The target was a SnoaL-like domain-containing protein from Cyanophyceae.

Target sequence: MDPSPLFVTPETKQETILDIAKRLIAAVEANNIEEYITYFAPDGAYKIANNPPIIGPQAIKDFALPIMGMFSKVSHDVHNMWQVDDNTVTVELDVTYFRKDGKVFKFPCLNIIRFQGNKVQEYQAFLDANPAFS

Starting binder sequence: ESFFEDFFKGFSSEIFEKLRKAAQDIMEKNDGKFTPEDVSKFFDAAEKDAKDNPRLAKALQAFIIFFA

Here is the predicted structure of the unmutated complex.
């Protein structure tokens, strides 16, 4: 017989990688680049499909800052989030980009987030943005 | 130099840096802010240059879809 939630509370000492994946997305939507980069390991990488990775929290911030200035909002509609092994979260979502000039683009996306401990070692995003240019 | 050598020598990294610098230059002109007109001009220019350069087109896609 499992009597109470108290036997689950030891988890308050550390976050699950599912919790961290949710906070990553929330930090993007809050436009909080300072929080976002804290989730990455010192050599952690952000990678878009097969492009060269952006390595390290400072490099990720430097790459992101001008991009953040061009959009009024980036929105994520999460359909599924799976922890597929001890260190890997996969996220299926629709991402919507709201450009400051009024153009809006929505894409289906698959993210694979690989952790080392509680830090992101690789965040890899897969989507096809071709419709944004036709 | 061969096509594959250029591709692997950081073709996408150099293009990313060019796009980032162009965006940063706009931000510095406008006290760190983008106007709607600045955004339109940036993307119009980038799309025009990408029309005949498939690698630039691919790099531009990767640039704008950061934060997926």

All structures and effects described here came from computational prediction, and none was measured.

## Mutant 1: M27T and S40H

In the starting design, the first reference, binder Met27 rested on target Pro66 and binder Ser40 hydrogen-bonded to target Asp101. After M27T and S40H, the predicted interface was plausibly less stable. The model could not place the binder reliably. Histidine may have crowded the Asp101 loop, though the threonine could also have been responsible.

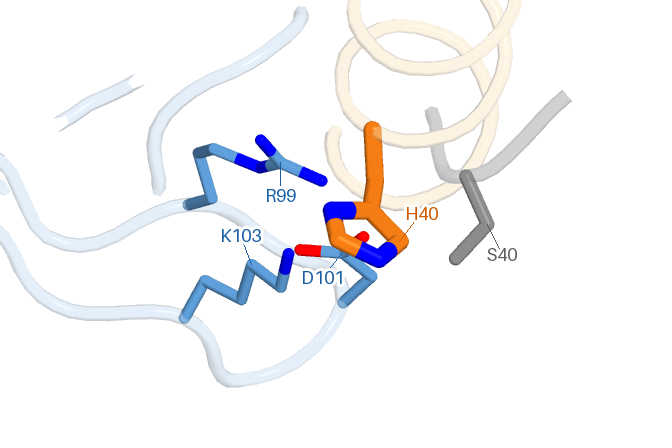
S40H superposed on the reference pose near target Arg99, Asp101 and Lys103, with the old side chain gray, the new one orange and target residues blue. Dashes in these pictures mark polar contacts in a single prediction; a bond that most other predictions lack is treated as absent in the text.

## Mutant 2: V39A and Q61S

Binder Val39 touched target Met70 and Asp101, while binder Gln61 lay against target Ala129 and Phe133 and hydrogen-bonded to Asn130. The model expected binding to fall with V39A and Q61S, and gave no dependable pose. Shortening both side chains may have removed too much contact at once.

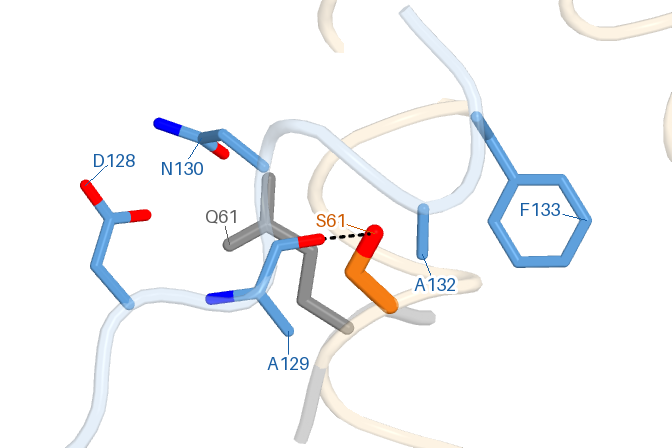
Q61S beside target Ala129, Asn130 and Phe133.

## Mutant 3: R20A and A62K

Binder Arg20 grazed target Asp62 and Pro66, and binder Ala62 grazed target Ile48 and Asn51. The R20A/A62K mutant was predicted to bind about as well as the reference. Ala20 made no lasting contact, while Lys62 hydrogen-bonded to target Asn51. Such an exposed bond competes with water and may have been worth little. Neither mutation was kept.

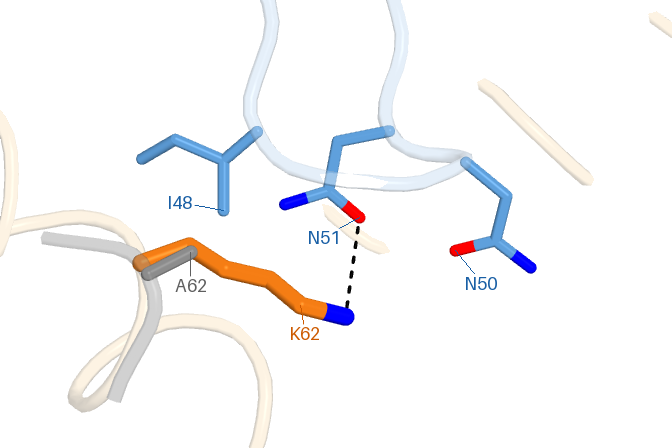
A62K near target Ile48, Asn50 and Asn51.

## Mutant 4: M27I and Q61V

M27I altered the binder's contact with target Pro66, and Q61V replaced its hydrogen-bond partner for target Asn130. The modelled interface was plausibly as stable as before, and the reference stayed. Ile27 still met target Pro66, and Val61 still covered target Ala129 and Phe133. With that packing preserved, the lost hydrogen bond seemed dispensable.

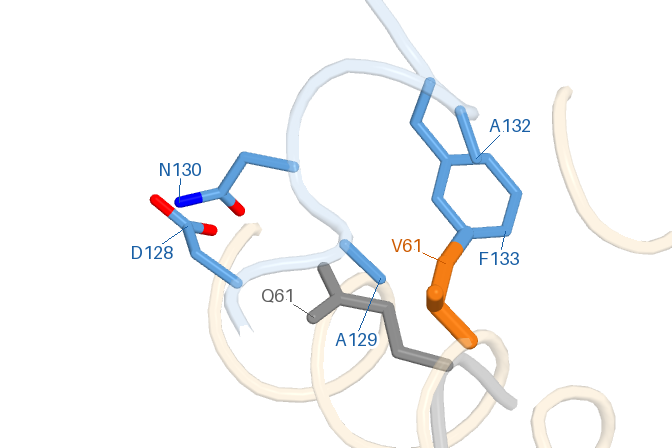
Q61V beside target Ala129, Asn130 and Phe133.

## Mutant 5: S40I and F67Y

S40I removed the binder hydroxyl facing target Asp101. F67Y added one to a binder ring enclosed by target Val28, Ile33, Tyr36, Ala64 and Met68. Binding was expected to fall sharply, and no reliable pose emerged. Burying a hydroxyl in a largely hydrophobic pocket is costly, although isoleucine's bulk may also have hurt.

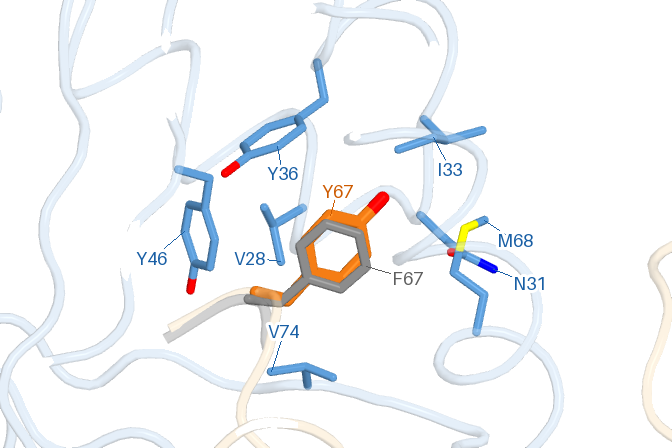
F67Y among target Val28, Ile33, Tyr36 and Met68.

## Mutant 6: P36F, E47D, L60F and F66R

Binder Pro36 touched target Lys100 and Asp101, Glu47 brushed target Arg99, and Leu60 met target Phe133. Binder Phe66 nestled among target Tyr46, Phe63, Ala64 and Ile67. This mutant was predicted to be a much weaker binder, with no settled placement. Putting a charge into Phe66's hydrophobic site was the likeliest cause, but the four mutations could not be separated.

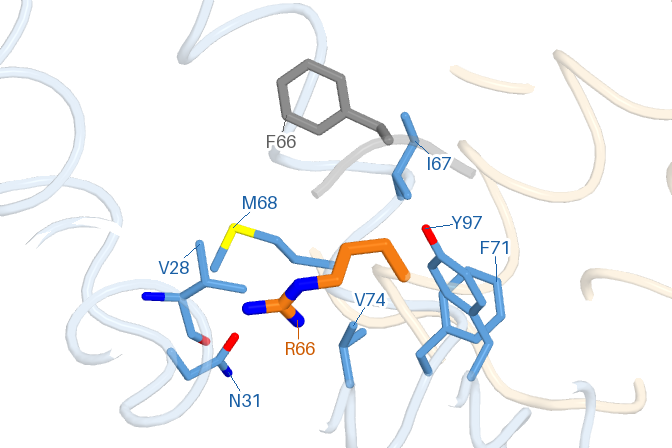
F66R superposed on the reference pose, with target Ile67, Met68, Phe71 and Tyr97.

## Mutant 7: F34I, A62I, I64M and I65S

Binder Phe34 lay on target Gly69 and Met70, Ala62 skimmed target Ile48 and Asn51, and Ile64 touched target Phe133. Binder Ile65 contacted target Ile48, Tyr97, Leu127 and Ala129. With these mutations the predicted interface was plausibly more stable, and all four entered the reference.

Met64 now reached target Phe71 and Phe105 as well as Phe133, while Ser65 kept the backbone hydrogen bond to target Tyr97. Ile34 retained target Gly69, and Ile62 met target Asn51. I suspect the flexible methionine filled the aromatic patch better, perhaps helped by its smaller neighbor, though no mutation was tested alone.

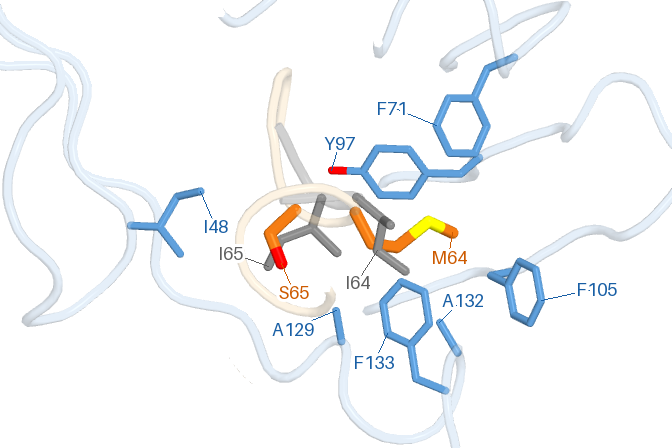
I64M and I65S near target Ile48, Phe71, Tyr97, Phe105 and Phe133.

## Mutant 8: F3L and Q61H

Binder Phe3 had no persistent target contact, and Gln61 now hydrogen-bonded to target Asp128 and lay on Ala129 and Asn130. For F3L and Q61H, the model expected binding to hold. Leu3 stayed off the interface, and His61 covered the same target loop, bonding to Ala129's backbone. This looked like an even exchange, and neither mutation was retained.

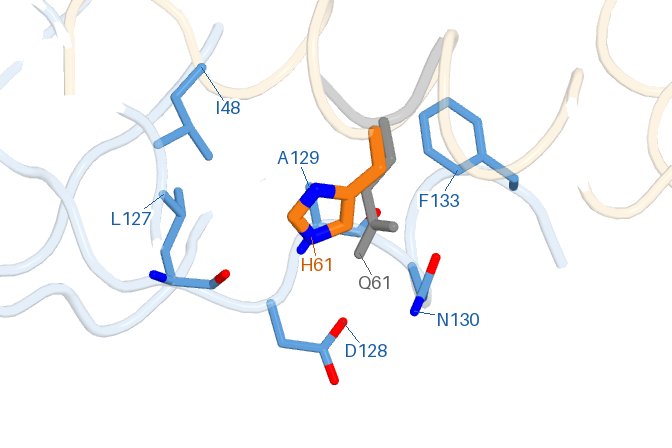
Q61H against target Asp128, Ala129 and Asn130.

## Mutant 9: E47R and M64R

Binder Glu47 formed a salt bridge with target Arg99, and binder Met64 sat among target Phe71, Phe105 and Phe133. The double arginine mutant was predicted to bind far more weakly than the reference and could not be docked with confidence. Both new positive charges would have lain near target Arg99, probably replacing attraction with repulsion and spoiling hydrophobic packing.

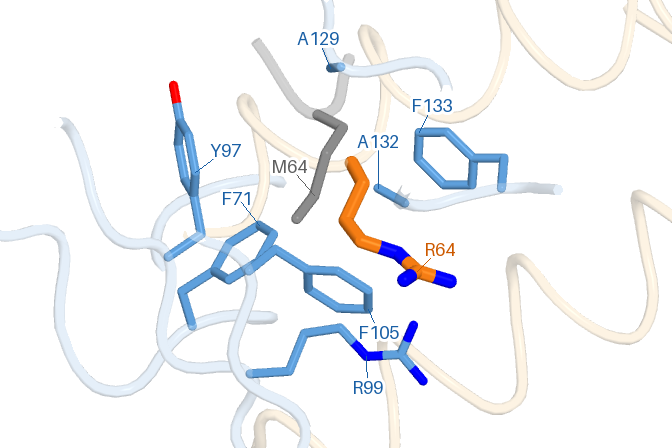
M64R superposed on the reference pose near target Phe71, Arg99, Phe105 and Phe133.

## Mutant 10: S65F and F66R

Binder Ser65 touched target Ile48 and Leu127, and binder Phe66's site now included target Ile54. After S65F and F66R, the predicted interface was plausibly far less stable, and the pose was unresolved. Burying arginine was again suspect, though the large ring at binder position 65 may have added strain.

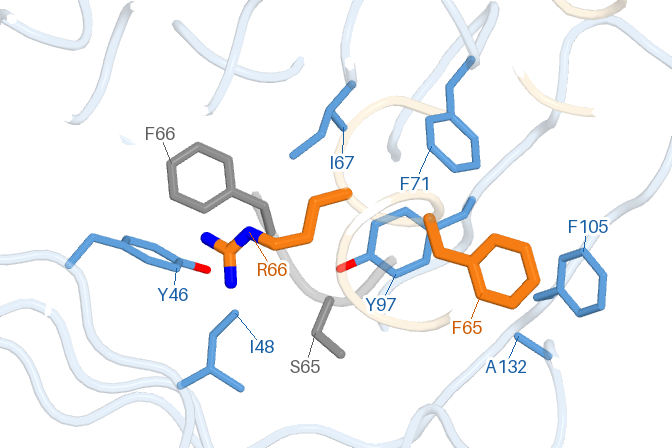
S65F and F66R superposed on the reference pose, with target Tyr46, Ile48, Ile67 and Tyr97.

## Mutant 11: F3E and V39A

Binder Phe3 was still away from the target, and Val39 touched target Met70 and Asp101. The model expected binding to rise with F3E and V39A, and this became the reference.

Ala39 met target Lys100 and Asp101. Binder Ile34 gained a backbone hydrogen bond to target Lys100 and Met64 reached target Arg99, while binder Ser40 and Gln61 lost their hydrogen bonds. Alanine may have let the binder settle differently against this loop. However, V39A had lowered predicted binding alongside Q61S, so context mattered, and Glu3 may have contributed without touching the target.

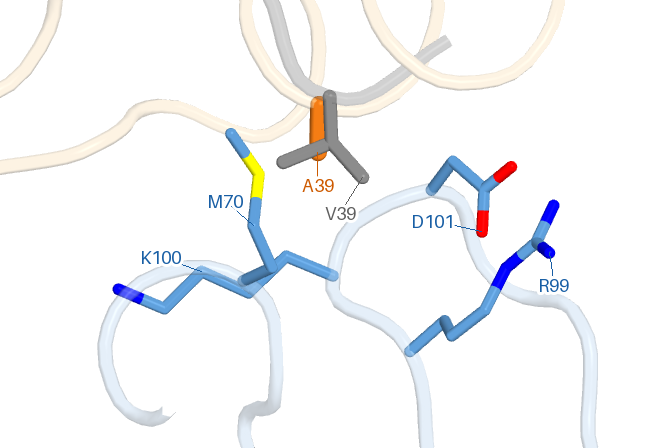
V39A near target Met70, Lys100 and Asp101.

## Mutant 12: A23P and F63L

Binder Ala23 rested on target Pro66, and binder Phe63 on target Ile67 and Met70. The A23P/F63L mutant was predicted to be a weaker binder. Pro23 added target Met70, but Leu63 traded its partners for target Phe63, and binder Ile34 lost its bond to target Lys100. Proline may have distorted the second helix, and leucine may have covered the patch less well.

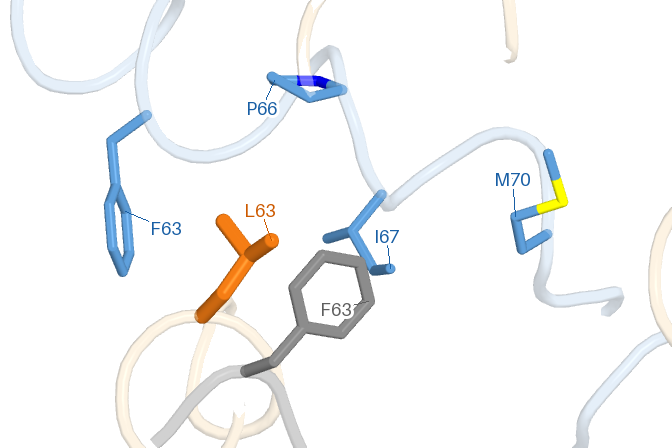
F63L near target Phe63, Ile67 and Met70.

## Mutant 13: F11Y and A23F

Binder Phe11 contacted target Pro52, Ile54 and Phe63, while Ala23 faced target Pro66. After F11Y and A23F, the modelled interface was plausibly much less stable. Tyr11 added target Pro53 and Phe23 added target Gly69, but binder Arg20 lost a hydrogen bond to target Asp62's backbone, and Met64 left target Arg99. A ring at position 23 may have wedged the helices apart, though the contacts hardly explained so large a drop.

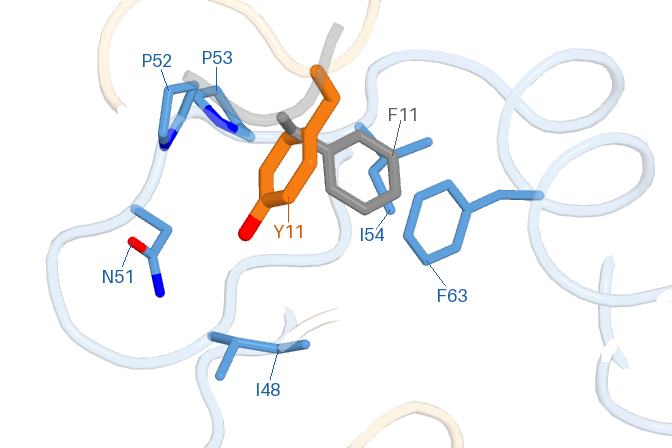
F11Y near target Pro52, Pro53, Ile54 and Phe63, with the old binder superposed on the new pose.

## Mutant 14: P36Q, F42Y, F67Y and A68E

Binder Pro36 skimmed target Lys100 and Asp101, Phe42 lay on target Met70, and Phe67 filled its pocket. The backbone of the binder's terminal Ala68 hydrogen-bonded to target His76 and Asn111. Binding was expected to fall steeply with these mutations, and no credible pose remained. Added polarity at enclosed sites was a reasonable explanation, without singling out any one mutation.

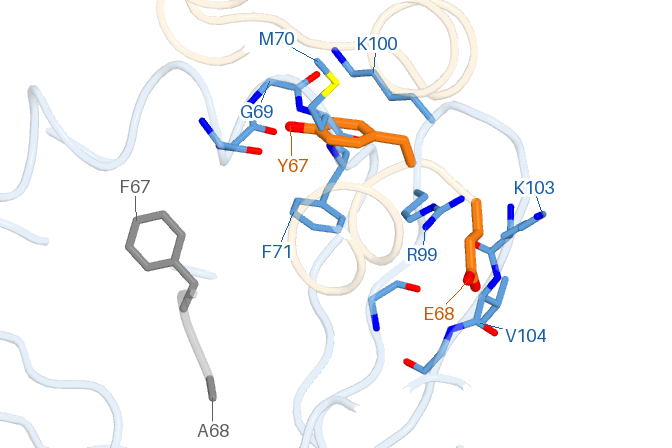
F67Y and A68E superposed on the reference pose, with target Met68, Phe71, Tyr97 and Arg99.

## Mutant 15: I34V and S65Y

Binder Ile34 touched target Gly69 and Met70, and Ser65 sat by target Ile48 and Leu127. The I34V/S65Y mutant was predicted to bind more weakly. Val34 lost target Gly69 and the backbone bond to Lys100. Tyr65 swung toward target Phe71, Tyr97 and Phe107 and hydrogen-bonded to Arg99, which binder Met64 no longer touched. The tyrosine may have competed with its neighbor for space.

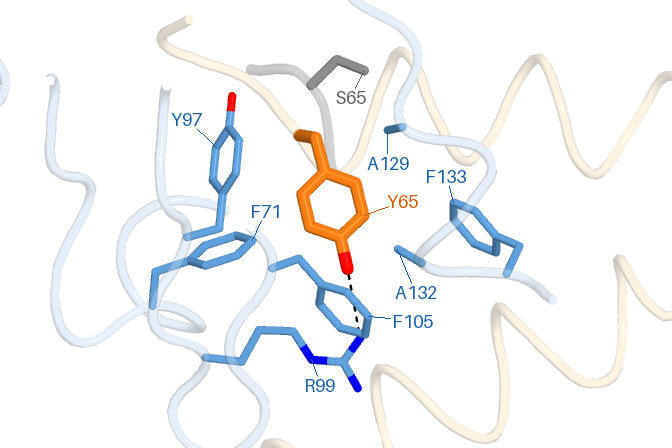
S65Y near target Phe71, Tyr97, Arg99 and Phe133.

## Mutant 16: F42H and F66T

Binder Phe42 covered target Met70, and Phe66 contacted target Tyr46, Ile48, Ile54, Phe63, Ala64 and Ile67. After F42H and F66T, the predicted interface was plausibly far less stable, with no trustworthy pose. Threonine probably left the pocket underfilled, and histidine offered the methionine a more polar partner.

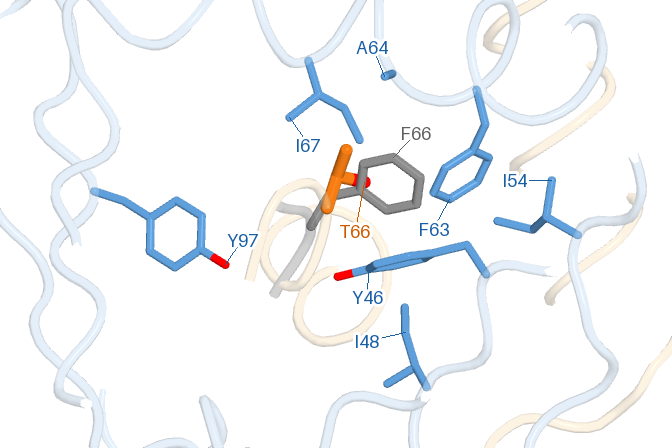
F66T among target Tyr46, Ile48, Ile54, Phe63 and Ile67.

## Mutant 17: S40A and M64Y

Binder Ser40 by now only brushed target Asp101, and Met64 touched target Phe71, Arg99 and Phe105. For S40A and M64Y, the model expected binding to rise, and both joined the reference.

Ala40 packed against target Asp101. Tyr64 kept methionine's partners, added target Tyr97, Phe107 and Pro131, and hydrogen-bonded to Arg99 and, through backbone, to Tyr97. An aromatic ring with a polar tip seemed well matched to an aromatic patch edged by arginine, although the alanine may share the credit.

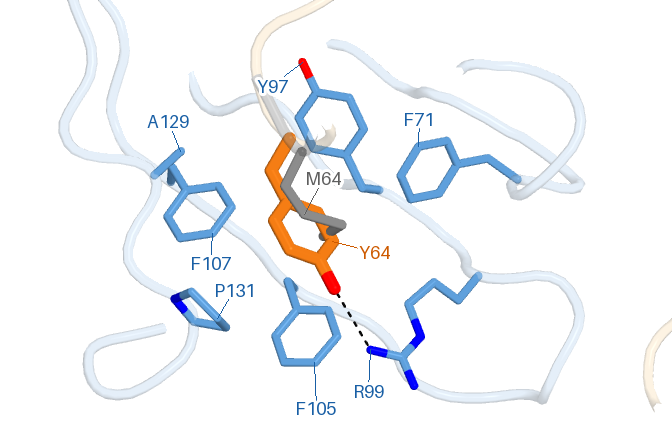
M64Y among target Phe71, Tyr97, Arg99, Phe105, Phe107 and Pro131.

## Mutant 18: E1S and D31P

Neither binder Glu1 nor Asp31 contacted the target consistently. The E1S/D31P mutant was predicted to be a weaker binder. Both new residues also stayed clear of the target, so the contacts offered no explanation. Altered charge or loop shape may have mattered.

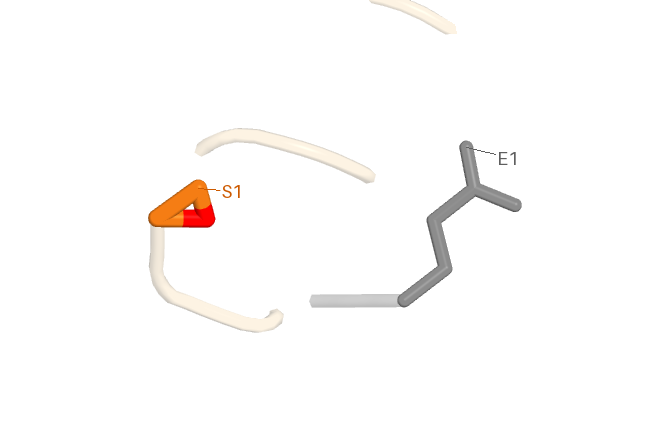
E1S with the old binder superposed on the new pose and no target residue near enough to draw.

## Mutant 19: F11L, A39T, A40S and Q61A

Binder Phe11 no longer had a stable contact. Ala39 touched target Lys100, Ala40 target Asp101, and Gln61 target Ala129 and Asn130. With these mutations the predicted interface was plausibly less stable. Leu11 remained clear, Thr39 shifted to target Arg99 and Asp101, and Ser40 hydrogen-bonded to Asp101. Ala61 kept only target Ala129, and binder Phe16 lost target Ile67. The restored hydrogen bond apparently did not offset the changes in packing.

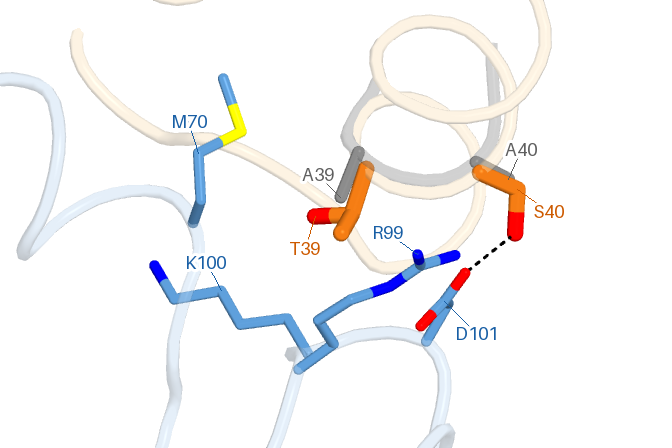
A39T and A40S beside target Arg99, Lys100 and Asp101.

## The final design

Mutant 17 was the best overall, with far stronger predicted binding than the start and a confidently modelled interface. It carried F3E, F34I, V39A, S40A, A62I, I64Y and I65S.

Final binder sequence: ESEFEDFFKGFSSEIFEKLRKAAQDIMEKNDGKITPEDAAKFFDAAEKDAKDNPRLAKALQIFYSFFA

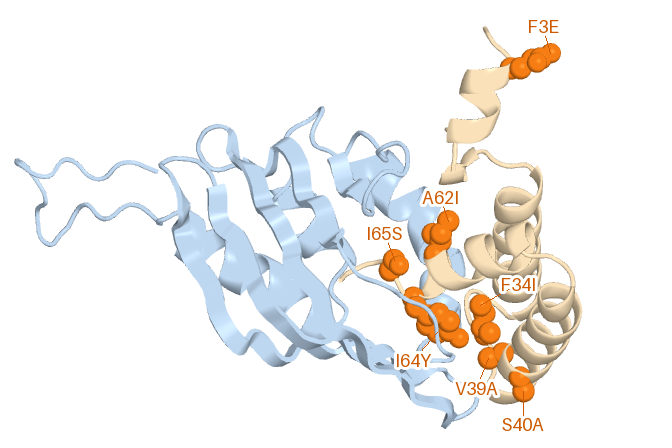
The final complex, with the target pale blue, the binder pale orange and side chains that differ from the start as orange spheres.

## What the predictions favor

The binder's C-terminal residues carried much of the interface. The predictions favored phenylalanine at binder positions 66 and 67, filling hydrophobic pockets around target Tyr46, Ile54 and Ile67 and around Val28, Ile33 and Tyr36. The backbone of binder residues 64–68 hydrogen-bonded to target Tyr46, His76, Tyr97 and Asn111. Tyrosine suited binder position 64, facing target Phe71, Phe105, Phe107 and Arg99, with a small serine beside it at 65.

Further out, the best design laid hydrophobic side chains (binder Phe16, Met27, Ile34, Phe42, Phe43 and Phe63) over target residues 63–70. It paired binder Glu47 with target Arg99 and kept alanines at binder positions 39 and 40 against the Lys100–Asp101 loop. Binder position 61 tolerated valine and histidine, whereas both mutants with very short residues there lost predicted binding.

The predictions argued against charged or polar replacements at binder positions 42, 66 and 67, positive charge near target Arg99, bulk at binder positions 23 and 40, and an aromatic ring at 65. Because mutations always came in groups, each of these preferences remains an inference.